Tuning a minibinder against a Streptomyces glycosyl hydrolase family protein

Target sequence: MSSGTGTRTYFSGYGERVIPLPKELRRRPVVIETWGWIASLGFEVIGVTEPRGRYTERGLGSSGIGRERGHILLAPGECESVRIQRGWNMRGRWKIRFLDAMSVGELPREAKGGVSRVFQRPEPGTRLAVEFGDLGGRLAIYNEQGRCVRVLCGRSNRFRDVVVVPDAAGVLAVEGENLKWGSMHRWSLKVQP

Starting binder, 94 residues: GLKHNVMVKLPRKDPEDATLELDDKGKITVTLPDGKKLNADLFLSEAQAVPVGKITVYLLTAKLTDQADPDNKQIGEVMLTEDQYKALEAAKAS

Computed backbone of the complex, before any changes:
Amino acid sequence: MSSGTGTRTYFSGYGERVIPLPKELRRRPVVIETWGWIASLGFEVIGVTEPRGRYTERGLGSSGIGRERGHILLAPGECESVRIQRGWNMRGRWKIRFLDAMSVGELPREAKGGVSRVFQRPEPGTRLAVEFGDLGGRLAIYNEQGRCVRVLCGRSNRFRDVVVVPDAAGVLAVEGENLKWGSMHRWSLKVQP
Amino acid sequence: GLKHNVMVKLPRKDPEDATLELDDKGKITVTLPDGKKLNADLFLSEAQAVPVGKITVYLLTAKLTDQADPDNKQIGEVMLTEDQYKALEAAKAS
Repeated sequence: MSSGTGTRTYFSGYGERVIPLPKELRRRPVVIETWGWIASLGFEVIGVTEPRGRYTERGLGSSGIGRERGHILLAPGECESVRIQRGWNMRGRWKIRFLDAMSVGELPREAKGGVSRVFQRPEPGTRLAVEFGDLGGRLAIYNEQGRCVRVLCGRSNRFRDVVVVPDAAGVLAVEGENLKWGSMHRWSLKVQP
Repeated sequence: GLKHNVMVKLPRKDPEDATLELDDKGKITVTLPDGKKLNADLFLSEAQAVPVGKITVYLLTAKLTDQADPDNKQIGEVMLTEDQYKALEAAKAS
């Protein structure tokens, strides 16, 4: 018992695998951070619950392409385990990490991507230039219970907007309008002066 | 019209072979191996070119609607060869 590390939050592998959520994160909102190595094709993350031995599955989201880091936000207790489904990523290495949702990183001055992301909410009053590609998307704030408390903008097709960050506690999420988490259209956020 | 053998990925399922057809009105139908027909809205402008070994494939997001149940809509993916992608792009542009 010399390691002192009792709880594992990072996992990687090939093929399909079921991974239990870390015990200390089960009562908190969690971000599943996903990425691949040469997994330019993406993989899916499926929520698993086995109440009284009855296996139940729920799609949670997908990774982005290649090494792009993506985020899937879970409410407390949303699932007990996750199953990695290869999807197109038949032979690629997949990687995930469980994070306390409130421990995600800050929004850089310019950010863009092709998969859902979660950031620390910027200072209230911050102006953000927002762009979404042809699949649309939305920008929202989720609180400490993993619930959406504000939608700053969102549409199901390409758009641009300038939004003002509200004084609402939580994290800022970039998500798909139809697919809440995972692989999506292109997006960008730029902090305005 | 066009007719291609393609790969389609539905949520929580492995990719499977399918037939993609484009009619003279620009409507795209995807027929799955079990015979189910889906109306497809392909987002060609968002296609991602992905190298796989020595070839390049194009991965597209698709909005898929069951022809037998129009309320049954889902987001899936279609994988195309470069030739198939260019043919669809050209046909949709006209």

The target is a glycosyl hydrolase family 32 C-terminal domain-containing protein from Streptomyces, or possibly one domain of it. Its binding site is built mostly from loops and strands. There, hydrophobic target residues such as L41, I65, W88, L135, W181 and M184 mix with acidic E44 and D134 and basic R158 and R186.

All structures and binding outcomes here come from a structure prediction model, and none is measured. Each round makes one or two replacements in the best design so far and is judged against that design.

1. What do K9→Q and K13→R do together? On the binder's first strand, K9 forms a salt bridge with target E44 and rests against target G87 and W88. Loop residue K13 only grazes target E44 and Q85. Prediction: The variant is predicted to bind more weakly. It has no reliable pose to inspect. Losing the salt bridge is a plausible cause, but the two replacements cannot be separated.

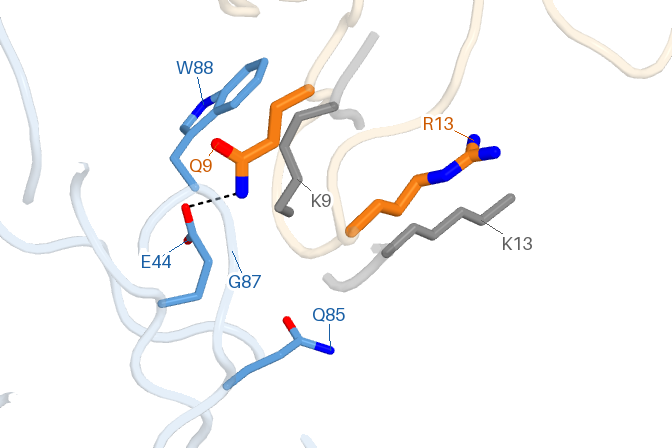
K9→Q and K13→R with target E44, Q85, G87 and W88, showing old side chains in gray, new ones in orange and target residues in blue. Each close-up shows one of several predicted models, with close polar atoms joined by dashes; the text counts only contacts that most of the models share.

2. How about Q48→W with E77→Q? Binder Q48, on the fifth strand, brushes target I65, while E77, on the seventh, lies against target W88 and hydrogen bonds to it. Prediction: Predicted affinity increases greatly, and both replacements carry forward. W48 sits against target I65, M184 and R186. Q77 keeps the W88 interactions and adds target W181, and binder E46 gains a backbone hydrogen bond with target R186. The large indole probably covers surface that glutamine leaves open, though this round alone cannot divide the credit.

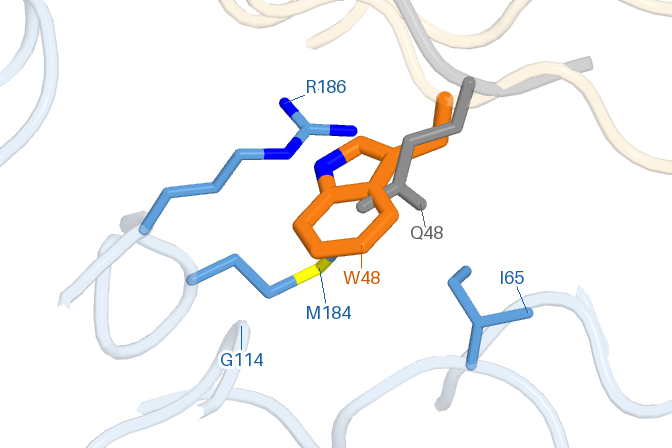
Q48→W with target I65, G114, M184 and R186.

3. Does V8→I make a difference? This first-strand valine makes only glancing contact with target W88. Prediction: Predicted affinity is essentially unchanged, and V8 stays. Isoleucine is just as peripheral, so its extra carbon seems to find nothing to bury.

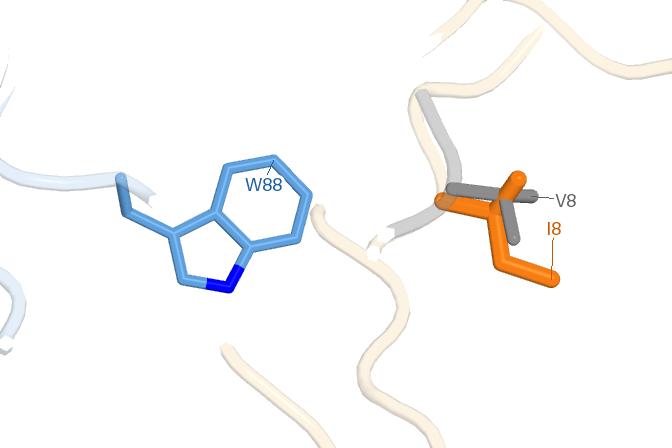
V8→I beside target W88.

4. What happens with W48→F? The binder's tryptophan contacts target I65, M184 and R186. Prediction: Predicted affinity decreases. Phenylalanine retains only I65. Binder E46 also loses its backbone hydrogen bond with target R186, and binder I75 loses target W181. The smaller ring apparently cannot span the patch.

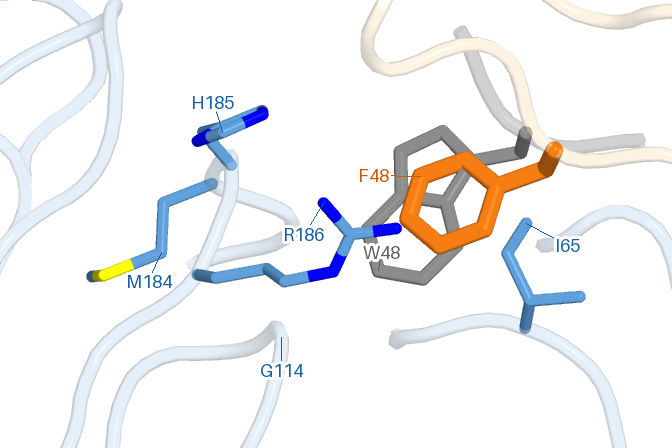
W48→F with target I65, G114, M184, H185 and R186.

5. What comes of pairing D14→K with Q77→S? Binder loop residue D14 sits near the like charge of target E16. Q77 hydrogen bonds to target W88 and touches both it and W181. Prediction: The pair is predicted to bind more weakly. K14 finds no lasting contact, and S77 holds W88 but lets go of W181. Binder K9 and R12 lose their hydrogen bonds to target Q85. These losses may outweigh any relief from charge repulsion, and either replacement could be responsible.

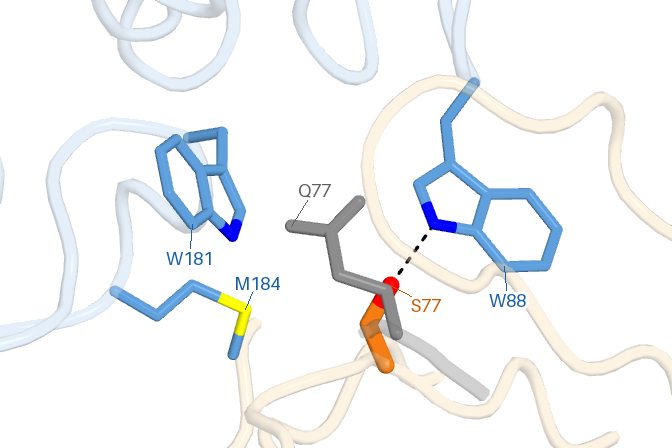
Q77→S with target W88, W181 and M184.

6. And K13→Y with Q77→W? Binder K13 skims target Q85, while Q77 has its hydrogen bond to target W88 and its contacts with W88 and W181. Prediction: Predicted affinity goes down. Y13 remains on the fringe, near target E44 and Q85, and W77 trades both target tryptophans for M184. Giving up the W88 hydrogen bond may contribute, although the tyrosine's share is unknown.

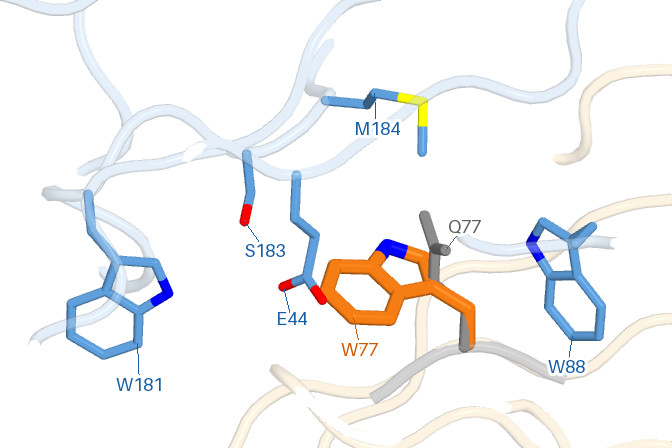
Q77→W with target E44, W88, W181, S183 and M184.

7. How does K9→Y fare? The lysine pairs with target E44, hydrogen bonds to Q85 and lies along G87, W88 and W181. Prediction: This design is predicted to bind much more weakly. No dependable pose emerges. Tyrosine offers an aromatic surface, but that probably cannot make up for the missing positive charge opposite E44.

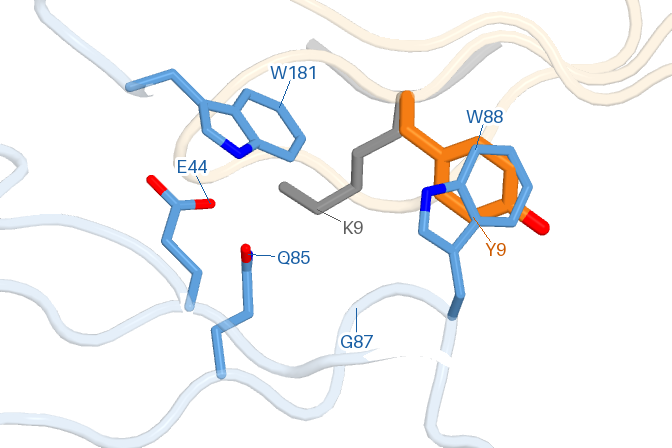
K9→Y overlaid on the earlier design's pose, with target E44, Q85, G87, W88 and W181.

8. What does a charge do in W48→E? The indole being replaced rests on target I65, M184 and the positively charged R186. Prediction: Predicted affinity decreases. E48 forms a salt bridge with R186 but gives up the tryptophan's packing, and binder I75 loses target L179. Covering this patch appears to be worth more than matching its charge.

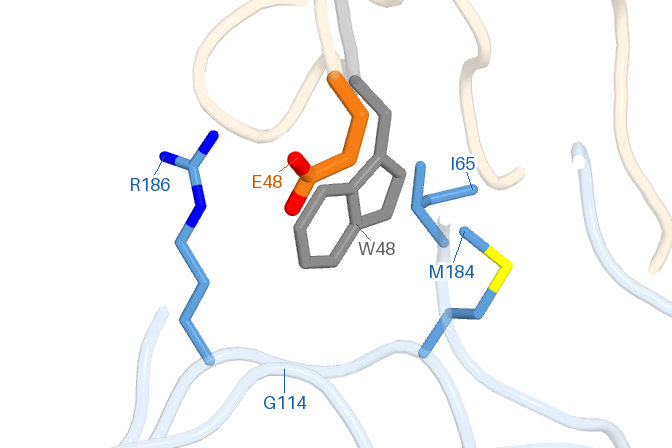
W48→E with target I65, G114, M184 and R186.

9. What is the effect of T61→D? Binder T61, on the sixth strand, leans on target L135. Prediction: Predicted affinity falls sharply. Aspartate still touches L135, so the contacts alone do not explain the drop. A likely reason is the cost of stripping water from a carboxylate beside a hydrophobic side chain.

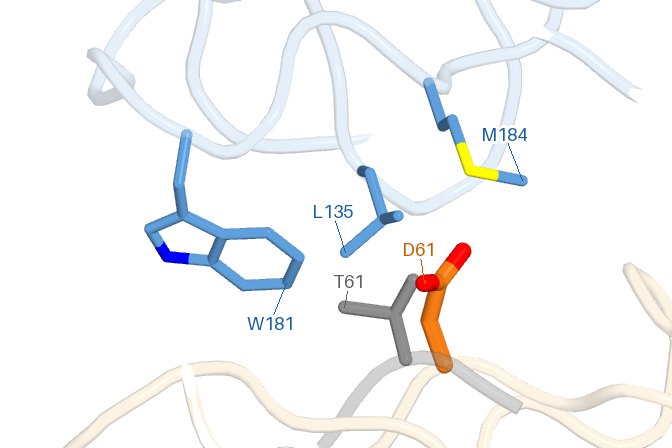
T61→D with target L135, W181 and M184.

10. What about T61→V? The same threonine, against target L135, now exchanges its hydroxyl for a methyl group. Prediction: The variant is predicted to bind more tightly and becomes the best design so far. Valine contacts L135 too. With nonpolar valine ahead of threonine, and charged aspartate far behind, this spot seems to reward hydrophobicity.

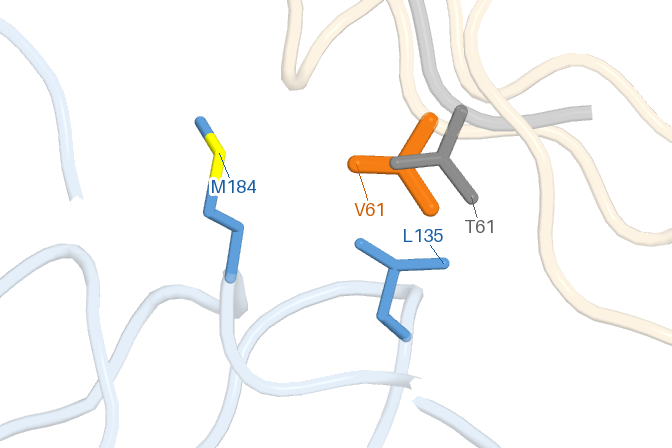
T61→V with target L135 and M184.

11. Where does K9→N lead? Binder K9 has its salt bridge to target E44, its hydrogen bond to Q85 and contacts with G87 and W88. Prediction: There is a large decrease in predicted affinity. Asparagine keeps only the W88 contact. Short and neutral, it presumably lacks both the reach and the charge to engage E44.

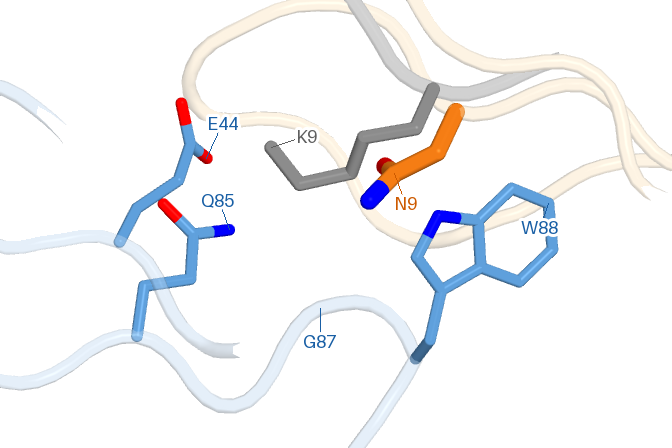
K9→N with target E44, Q85, G87 and W88.

12. How do K13→T and E46→Y combine? Binder K13 lightly touches target E44 and Q85. Fifth-strand E46 forms salt bridges with target R158 and R186, makes backbone hydrogen bonds with D134 and R186, and contacts G133, while sitting near the like charge of D134. Prediction: Together they are predicted to bind far more weakly. The pose becomes uncertain. Dismantling the glutamate's network is the likelier cause, but neither replacement is tested alone.

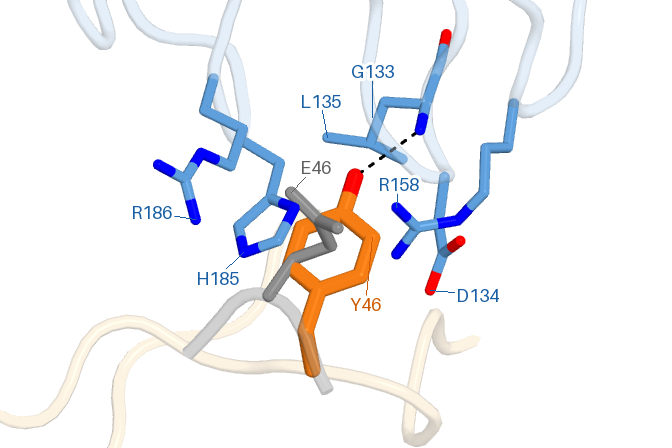
E46→Y with target G133, D134, L135, R158, H185 and R186.

13. What follows from D14→T and L59→W? Binder D14 now grazes target Q85, and L59, on the sixth strand, rests against target W88. Prediction: Predicted affinity decreases steeply. T14 has no stable partner, W59 meets target L41 and I65, and the binder shifts position. Contacts appear elsewhere, but binder M7 loses target W88, and K9 loses its bonds to target E44 and Q85. The bulky ring may force this move, though D14→T could also play a part.

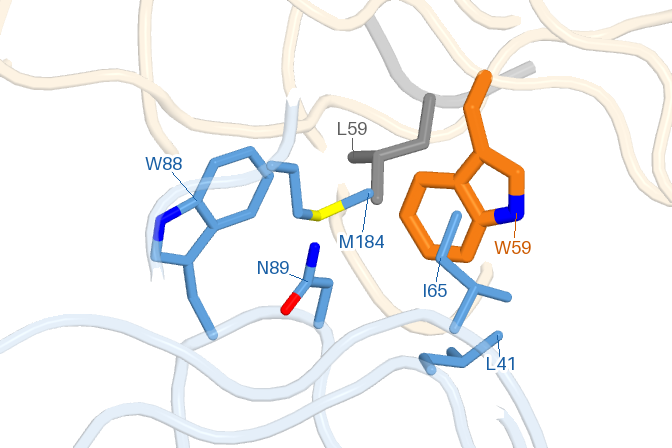
L59→W with target L41, I65, W88, N89 and M184.

14. How does the binder respond to F43→L? This loop phenylalanine lies against target D134 and L135. Prediction: It is predicted to bind much more weakly. Leucine keeps only L135, while neighboring binder L44 picks up both target residues. Binder E46 loses target G133 and its hydrogen bond to the D134 backbone, and binder K9 loses its bond to target Q85. The ring may help shape the loop that leads into E46.

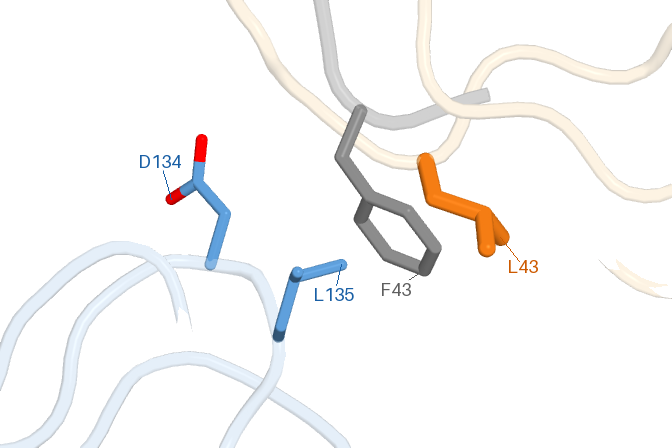
F43→L with target D134 and L135.

15. What does Q77→M bring? The glutamine currently touches target W88 and hydrogen bonds to it. Prediction: Predicted affinity declines. Methionine contacts target W88 and M184 but makes no hydrogen bond, and target L41 passes from binder M79 to L59. This single replacement suggests that a polar tip matters more here than added hydrophobic contact.

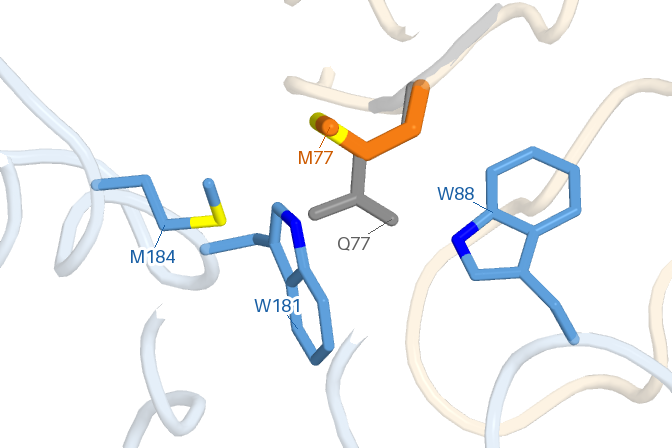
Q77→M with target W88, W181 and M184.

16. How does M7→W turn out? Binder M7, on the first strand, nestles against target W88. Prediction: The design is predicted to bind more weakly. W7 also touches W88, and binder D14 ends up near the like charge of target E16. The contacts give no firm explanation, though flexible methionine may simply fit better.

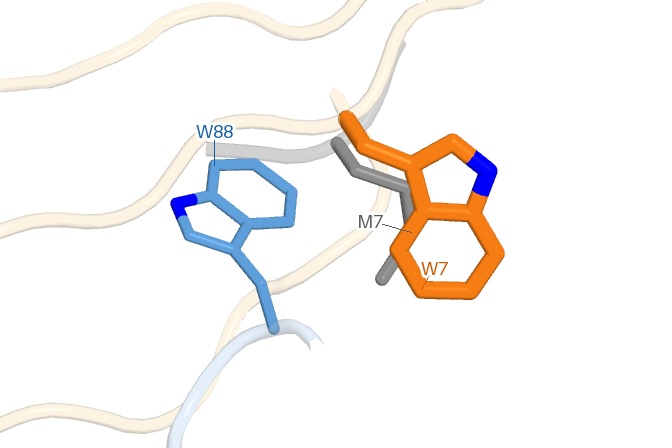
M7→W beside target W88.

17. What happens with L44→K? This binder loop leucine has no consistent contact with the target. Prediction: Predicted affinity increases, and K44 is kept. The lysine only brushes target D134, L135, S156 and N157, but its neighbors rearrange. Binder E46 and W48 gain target L135, and W48 adds H185. Meanwhile, binder F43 leaves target D134 and L135, and S45 loses its hydrogen bond to D134. The benefit looks indirect, perhaps helped by a positive charge near that aspartate.

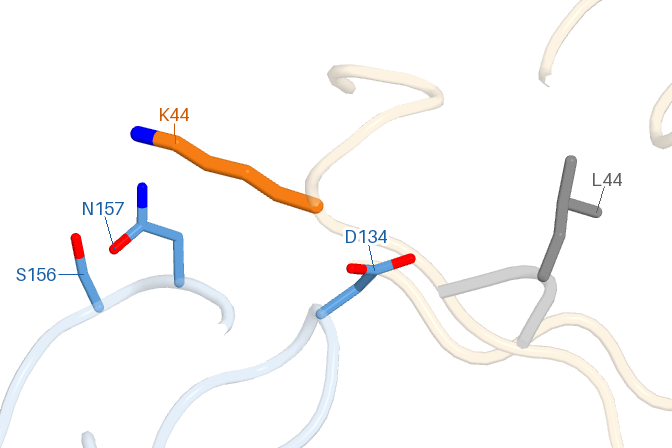
L44→K with target D134, S156 and N157, the earlier binder overlaid on the variant's pose.

18. What does W48→Q, a return to the starting residue, do? The tryptophan now contacts target I65, G114, L135, M184, H185 and R186. Prediction: Predicted affinity drops a long way, so W48 stays. The variant has no trustworthy pose. Because Q77 is still present, this round isolates the importance of the tryptophan, which probably comes from its broad packing surface.

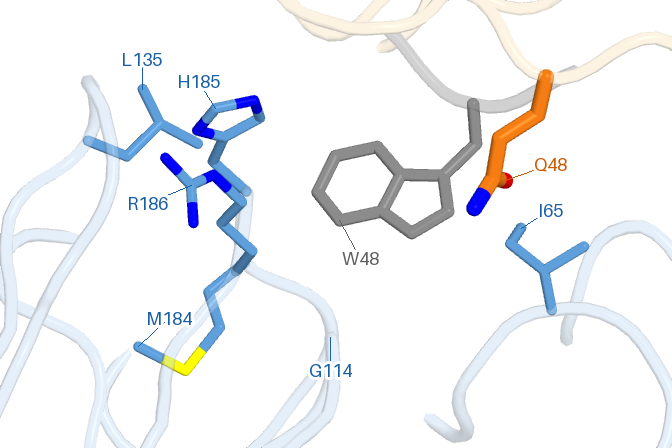
W48→Q with target I65, G114, L135, M184, H185 and R186.

The best design overall comes from round 17 and carries L44→K, Q48→W, T61→V and E77→Q. Its interface is modelled with confidence, and it is predicted to bind much more tightly than the starting binder.

Final sequence: GLKHNVMVKLPRKDPEDATLELDDKGKITVTLPDGKKLNADLFKSEAWAVPVGKITVYLLVAKLTDQADPDNKQIGQVMLTEDQYKALEAAKAS

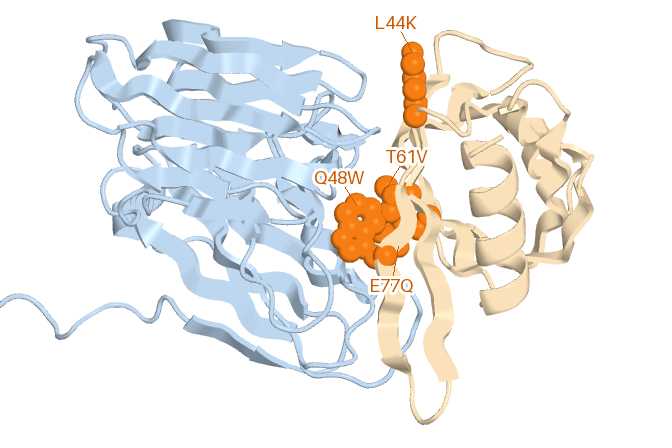
The whole final complex, with the target in pale blue, the binder in pale orange and side chains that differ from the start as orange spheres.

So what does this target want from a binder? The predictions favor tryptophan at binder position 48, spread over the target patch around I65, M184 and R186, and a small hydrophobic residue at 61 against target L135. They also favor two charged anchors: lysine at 9 opposite target E44 and, on the evidence of a paired replacement, glutamate at 46 opposite target R158 and R186. Around target W88, they prefer methionine at 7, a hydrogen-bonding glutamine at 77 and probably leucine at 59. In the binder's loop, phenylalanine at 43 and lysine at 44 are favored, possibly for how they position their neighbors.

The predictions argue against removing either anchor's charge, shrinking residue 48, placing an acid at 61 or adding tryptophans around target W88. A new salt bridge or hydrophobic contact is expected to help only if it is worth more than the interactions it displaces.